Designing a minibinder against a DUF2247 family protein

The target was a DUF2247 family protein from Megasphaera.

Target sequence: MDGLIHILEKEAIPVSWGSIFIGYQLKIIDKKEVSEYAEMYLGRHENCDYLISELVFDDSDCEDILRKIIKKRLNKVPEKNNDLWDFEKRKWRFGLLVQVKNEKLEVDDLLHRIATIYVRFDYPSDMENFIYYLPPTDGYNPGAHTQDENYKRLLELFNSFLEKELINFKKILII

Starting binder sequence: MSEAMWLLKQLEKAKDELPKAYLKKVFPRIVEIFEEEVEENEEITEEMIETEERADKMYDFLYNN

Predicted starting complex, target first:
Amino acid sequence: MDGLIHILEKEAIPVSWGSIFIGYQLKIIDKKEVSEYAEMYLGRHENCDYLISELVFDDSDCEDILRKIIKKRLNKVPEKNNDLWDFEKRKWRFGLLVQVKNEKLEVDDLLHRIATIYVRFDYPSDMENFIYYLPPTDGYNPGAHTQDENYKRLLELFNSFLEKELINFKKILII
Amino acid sequence: MSEAMWLLKQLEKAKDELPKAYLKKVFPRIVEIFEEEVEENEEITEEMIETEERADKMYDFLYNN
């Protein structure tokens, strides 16, 4: 199973030290994943800050080192509920949803896993139309359809959501 | 199947994975849909009786447990 950082990079979505800091703060990636990113970063760049190399070691204070790296790169530490924080949170949500889709689960299991991510991200309104236990808002009547038709509709909405998210991330990169 | 019945069945699948506070926000929306279905029909059907029974069980789960 591919890690979240690898999934994002595969989709050409940049993973910066800001991404790593916020993903760690949100507890979406752990110390091991931060260390793996640091190793990869050191392999791609010469004359890196010593702080980055410290993240490779098991006994490092991951939070403290990440704060120092971010302050040096951005001149401030990102705060919750600002635009950068929300953007990176959305990026990690996308990575998790793609990871679950790639598991090739039965439809039932996929829809349940999507609903778990919805809860994990504090019930975001932009996911509501493909949550299997929420009433539709577009006049669709699930009682007039088979369960297979209803599940297929939810998956189509989910896939459309992922496509829109990917386009949005790529528009920002171009600009 | 009616919209209310289908939605209740989906909520039943989710009920143990969600906080009761959140379920108390979703469940009334389904009850409202059911009440509209009953108002729009001239006769009470077997499905309506089953839907009410399921809604009563969900109510007990949310407010009495």
């Amino acid at each position: 199973m591919d890690g979240l950082i690898h999934i994002l990079e595969k989709e050409a979505i940049p993973v910066s030290w800001g991404s790593i800091f916020i993903g760690y703060q949100l507890k979406i990636i752990d110390k091991k994943e931060v260390s793996e990113y640091a190793e990869m970063y050191l392999g791609r760049h010469e004359n890196c800050d010593y702080l980055i190399s410290e993240l490779v070691f098991d006994d490092s204070d991951c939070e403290d080192i990440l704060r120092k790296i971010i302050k040096k790169r951005l001149n401030k530490v990102p705060e919750k509920n600002n635009d950068l924080w929300d953007f990176e949170k959305r990026k990690w949500r996308f990575g998790l949803l793609v990871q679950v889709k790639n598991e090739k689960l039965e439809v039932d299991d996929l829809l349940h896993r999507i609903a778990t991510i919805y809860v994990r991200f504090d019930y975001p309104s932009d996911m509501e139309n493909f949550i299997y236990y929420l009433p539709p808002t577009d006049g669709y009547n699930p009682g007039a359809h088979t369960q297979d038709e209803n599940y297929k509709r939810l998956l189509e909405l989910f896939n459309s959501f992922l496509e829109k998210e990917l386009i949005n991330f790529k528009k920002i990169l171009i600009i | 199947m009616s919209e209310a019945m289908w939605l209740l069945k989906q909520l039943e699948k989710a009920k143990d994975e969600l906080p009761k506070a959140y379920l108390k926000k979703v469940f009334p929306r389904i009850v409202e849909i059911f009440e509209e279905e009953v108002e729009e029909n001239e006769e009470i059907t077997e499905e309506m009786i089953e839907t009410e029974e399921r809604a009563d069980k969900m109510y007990d789960f949310l407010y009495n447990n």

Every structure described here, and every gain, loss or lack of change, was a computational estimate rather than a measurement.

Round 1 made the edit R29->W in the binder's second helix, where the arginine lay against target P135. Predicted binding was far weaker, and the starting sequence remained the working design. The variant could not be placed reliably on the target. Aromatic rings often stack well on proline, but this site may have needed the flexibility of arginine's slender chain.

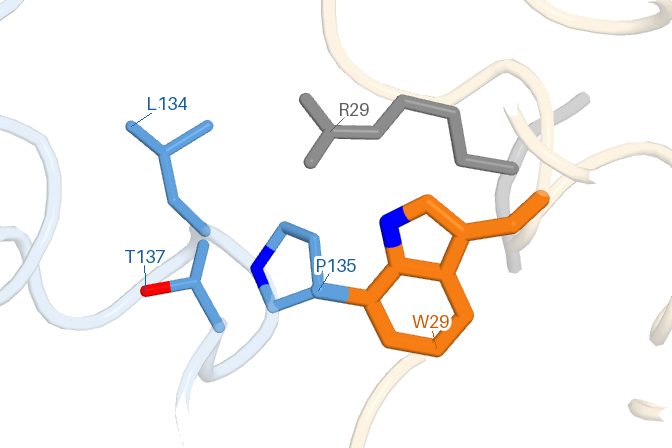
R29->W near target L134, P135 and T137, with the old side chain in gray, the new one in orange and target residues in blue. These views use one predicted model apiece and draw its polar contacts as dashes; the text follows the consensus of the predictions, so the two can differ.

Round 2 tried W6->R in the first helix, replacing a tryptophan that rested on target P142 and N150. The edit was predicted to be very harmful. No dependable complex emerged, possibly because a charged, mobile side chain could not replace the broad ring surface that had covered the proline.

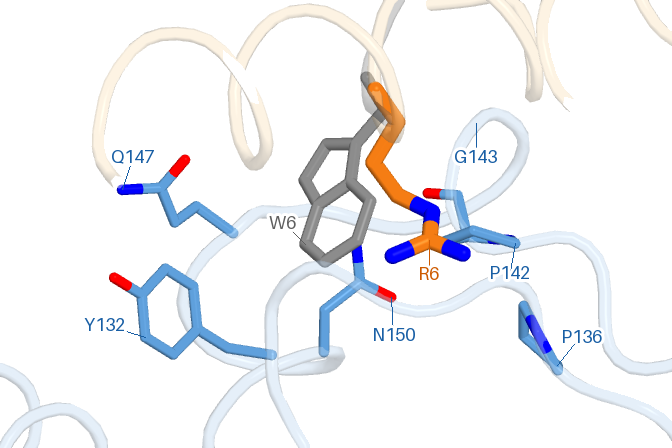
W6->R overlaid on the earlier design's pose, near target P142, Q147 and N150.

Round 3 combined L7->F + Y22->W. Binder L7, in the first helix, touched target P135, while binder Y22, in the second, hydrogen-bonded to target Y118 and nestled among Y118, Y123 and Y133. The pair was inferior by the score and was dropped. The phenylalanine reached target Y133, L134, P135, P136 and P142. The tryptophan kept the tyrosine neighbours and added target L134, but lost the hydrogen bond. Elsewhere, binder E3 gained target N141, while binder L11 and R29 lost target Y133 and P135, respectively. Wider contact by the larger rings apparently did not repay what they disturbed.

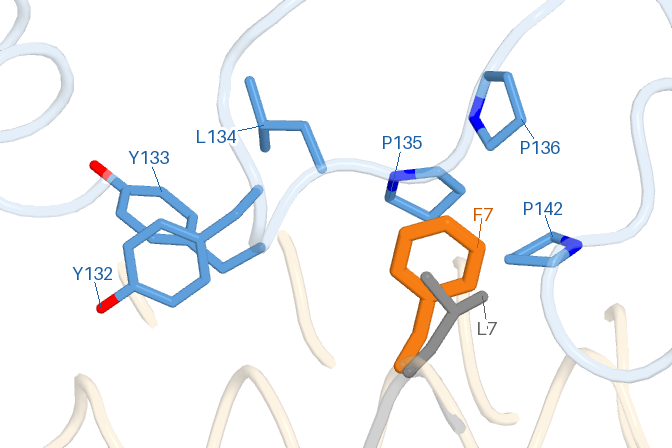
L7->F beside target Y133, L134, P135, P136 and P142.

In round 4, L7->Y + A14->G changed first-helix residues that touched target P135 and Y133, respectively. Predicted binding became much weaker, and the binder's position was uncertain. Tyrosine may have crowded the target loop, and glycine both removes a methyl group and tends to loosen helices. Either edit could have been responsible.

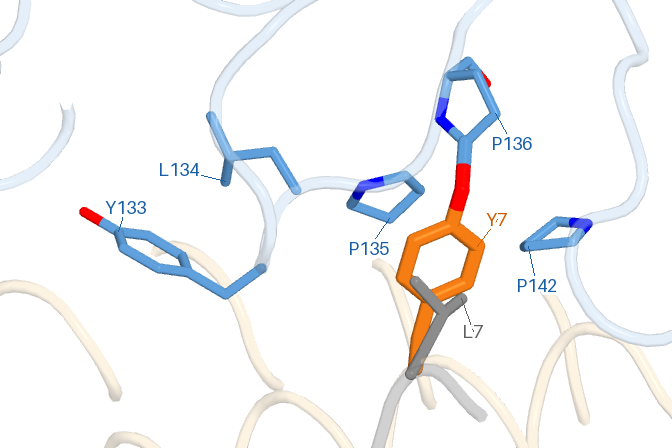
L7->Y with target Y133, P135 and P142.

Round 5 introduced L11->W + Y22->D. The first-helix leucine had leaned on target Y133, and the tyrosine had occupied the target's Y118, Y123 and Y133 cluster. Together the edits were predicted to be harmful. The tryptophan stayed against target Y133 and hydrogen-bonded to its backbone, while the aspartate met target V119 and Y123, hydrogen-bonding to the latter. Binder M1, Q10 and L18 gained interactions with target G143, Q147 and H112, respectively, but binder Q10 left target Y132 and Y133, and binder A14 also left Y133. The new hydrogen bonds probably could not offset thinner coverage of the target's aromatic rings.

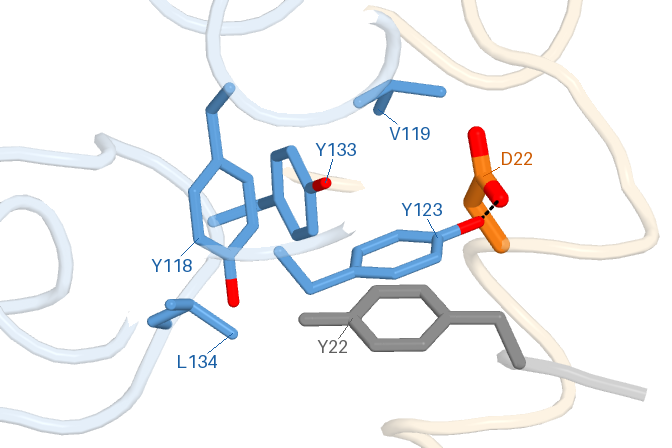
Y22->D among target Y118, V119, Y123 and Y133.

Round 6 tested A14->L + L18->F, in the first helix and the following loop, where both original residues contacted target Y133. By the score, the variant was far inferior to the working design. It had no trustworthy bound structure to inspect, but enlarging two side chains around the same ring may have overfilled the space.

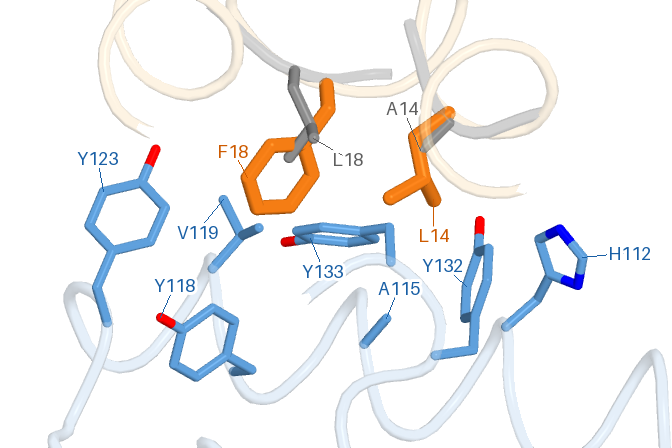
A14->L + L18->F superimposed on the earlier design's pose, near target H112, V119, Y132 and Y133.

Round 7 returned to the arginine beside target P135 with R29->Y. This edit was predicted to be strongly harmful, leaving the binding arrangement unresolved. Tyrosine and tryptophan had now fared alike as single edits, suggesting that the position needed arginine's flexibility, its charge, or both.

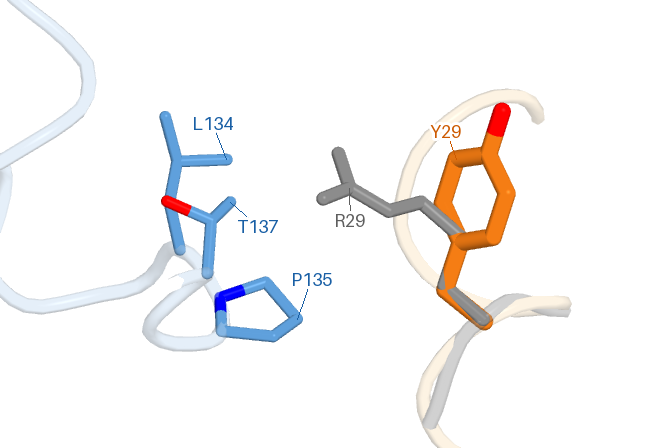
R29->Y next to target L134, P135 and T137.

Round 8 paired E3->R + A14->E in the first helix. The glutamate had lain against target P142 and the alanine against target Y133. Predicted binding was far weaker, with no well-defined complex. The charge reversal might have mattered, as might forcing a carboxylate against an aromatic ring. Every replacement of binder A14 had fared poorly, though always alongside another edit.

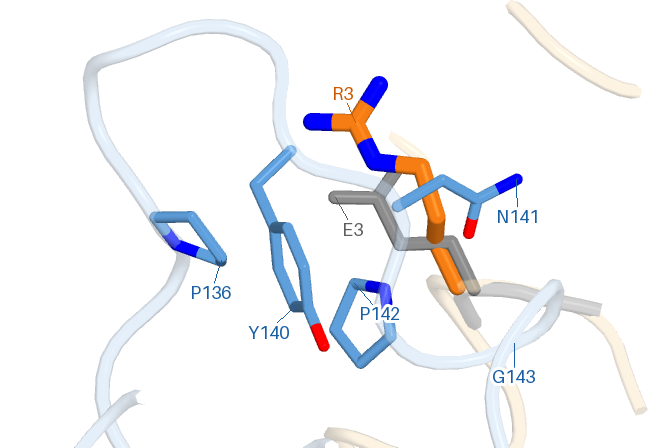
E3->R near target Y140, N141 and P142.

Round 9 made the edits E17->D + A21->E. Binder E17, at the end of the first helix, only grazed target H112, and binder A21, in the second, had no lasting target contact. Predicted binding was stronger, and both edits entered the working design. The aspartate hydrogen-bonded to target H112, whereas the new glutamate found no regular partner. The shorter side chain plausibly held its carboxylate at a better distance from the histidine, although its contribution was not tested separately.

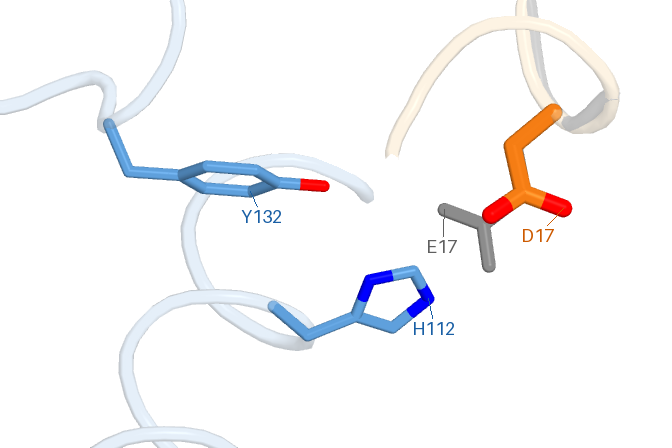
E17->D with target H112 and Y132.

Round 10 brought W6->E + L11->V, altering the tryptophan over target P142 and N150 and the leucine beside target Y133. The result was far inferior by the score and could not be positioned with confidence. Both edits removed nonpolar surface. In light of round 2, losing the tryptophan ring may have been enough.

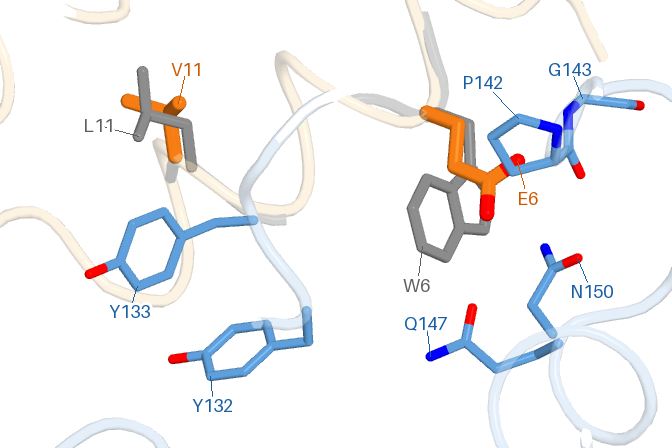
W6->E + L11->V laid over the earlier design's pose, near target Y133, P142 and N150.

Round 11 applied Q10->M + L11->M to the first helix, where the glutamine touched target Y132 and Y133 and the leucine touched Y133. Predicted binding was weaker, so neither edit was kept. Binder M10 retained both neighbours, but M11 only brushed target Y133. Binder D17 settled against target H112 and binder L18 reached target V119, while binder Y22 lost its packing with target Y118. The flexible methionines may have shifted the fit around the tyrosine cluster.

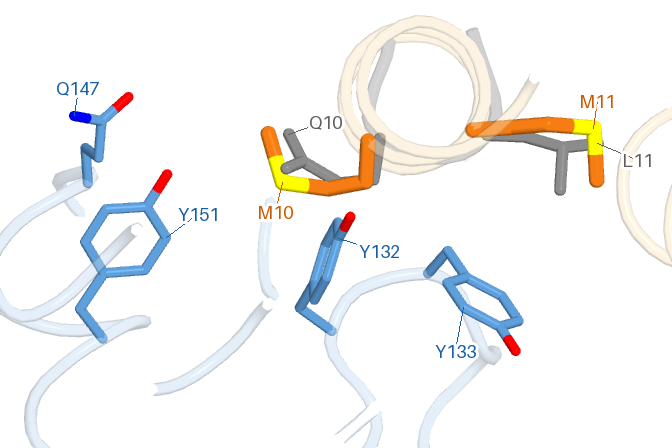
Q10->M + L11->M beside target Y132, Y133, Q147 and Y151.

Round 12 examined L23->A + E46->P, in the second and third helices, where neither residue consistently met the target. The pair was predicted to be helpful and joined the working design. The new residues also stayed off the interface. However, binder D17, P19 and V26 gained packing against target H112, V119 and Y133, respectively, while binder L11 lost Y133. An adjustment within the binder was a possible cause, but the contacts did not reveal which edit mattered.

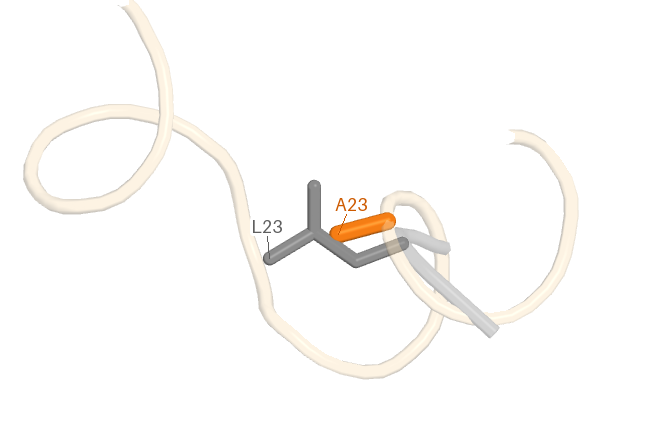
L23->A, with no target residue near enough to draw.

Round 13 tried L7->F + P19->E. The leucine sat against target P135, and the loop proline against target V119. By the score this variant was greatly inferior, and no reliable placement was found. Glutamate may have loosened the loop and put a charge beside a nonpolar valine. The phenylalanine was also suspect, since every variant with a ring at binder position 7 had lost ground.

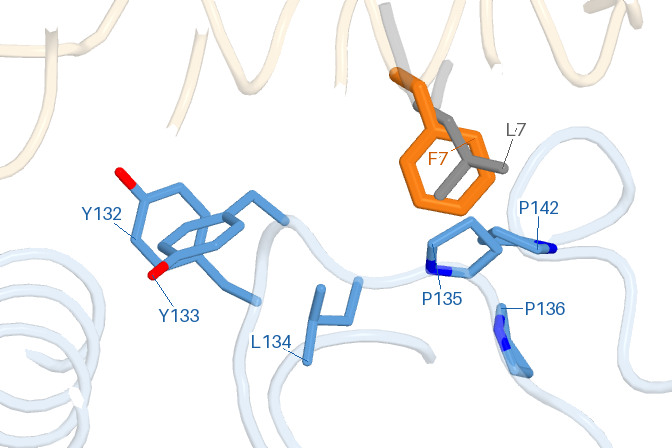
L7->F near target Y132, Y133, P135 and P142.

Round 14 made the edit S2->D near the binder's amino terminus, where serine only skimmed target G143. It was predicted to be harmless but brought no clear gain, and the working design kept serine. Aspartate made the same glancing contact, suggesting that little depended on this side chain.

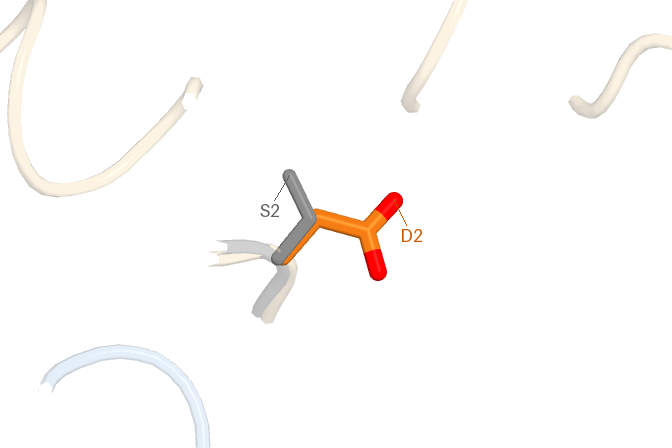
S2->D, with no target residue within drawing distance.

Round 15 combined L18->R + Y22->F. The loop leucine touched target Y133, and the tyrosine lay among target Y118, Y123 and Y133, hydrogen-bonded to Y118. Predicted binding was much weaker, and the complex was too uncertain to interpret. Phenylalanine lacks the hydroxyl for that bond, and arginine brought charge to a largely nonpolar patch, so either could have contributed.

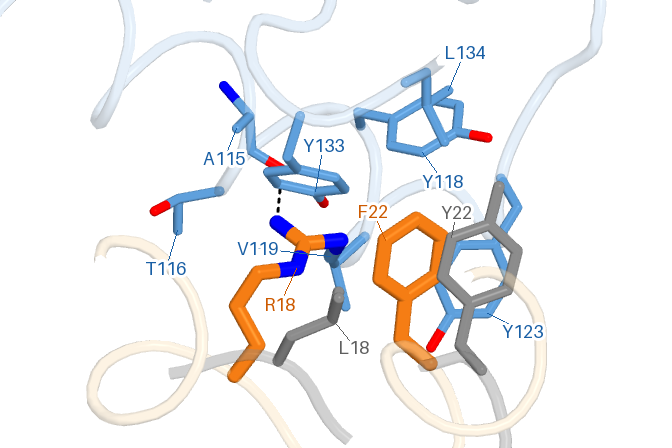
L18->R + Y22->F among target Y118, V119, Y123 and Y133.

Round 16 tested P28->S in the second helix, where the proline made no sustained target contact. The variant was superior by the score and became the working design. Serine did not engage the target either, but binder M1 gained packing against target G143, and binder W6 against target Q147 and Y151. Proline cannot donate a helical backbone hydrogen bond, so replacing it may have regularized the helix and reseated the binder.

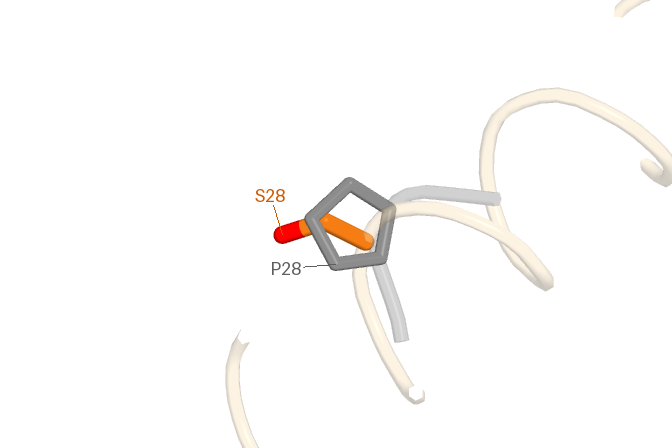
P28->S, with no target residue close enough to show.

The best design overall carried E17->D + A21->E + L23->A + P28->S + E46->P. Its predicted binding was far stronger than that of the start, and its interface was modelled with confidence.

Final binder sequence: MSEAMWLLKQLEKAKDDLPKEYAKKVFSRIVEIFEEEVEENEEITPEMIETEERADKMYDFLYNN

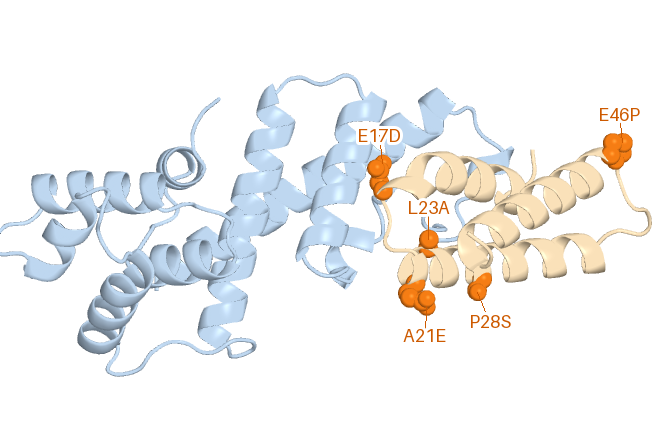
The final complex, with the target in pale blue, the binder in pale orange and side chains that differ from the start as orange spheres.

The predictions favored a binder that covered the target's tyrosines and prolines with closely fitted side chains. The clearest evidence supported tryptophan at binder position 6, against target P142, Q147, N150 and Y151, and arginine at position 29, against target P135. Paired edits suggested keeping tyrosine at position 22, with its ring in the target's tyrosine cluster and its hydrogen bond to Y118. They also pointed to a small A14 and the leucines L7, L11 and L18 in the binder, along with Q10, which in the final model touched target Y132 and Y133 and hydrogen-bonded to Y151.

Around that core, the favored binder had a short acidic D17 against target H112, though their hydrogen bond was absent from the final model, with binder E3 on target P142 and binder P19 on target V119. Binder K13 hydrogen-bonded to target Q147 and Y151, binder M1 held target G143, and binder V26 and I33 covered the target stretch from Y133 to P135, but these four were never varied. The predictions disfavored variants that added bulkier rings along that stretch or put charges in place of the binder's nonpolar and aromatic contacts. They favored preserving the central contacts while adjusting the rim of the interface and the helices behind it.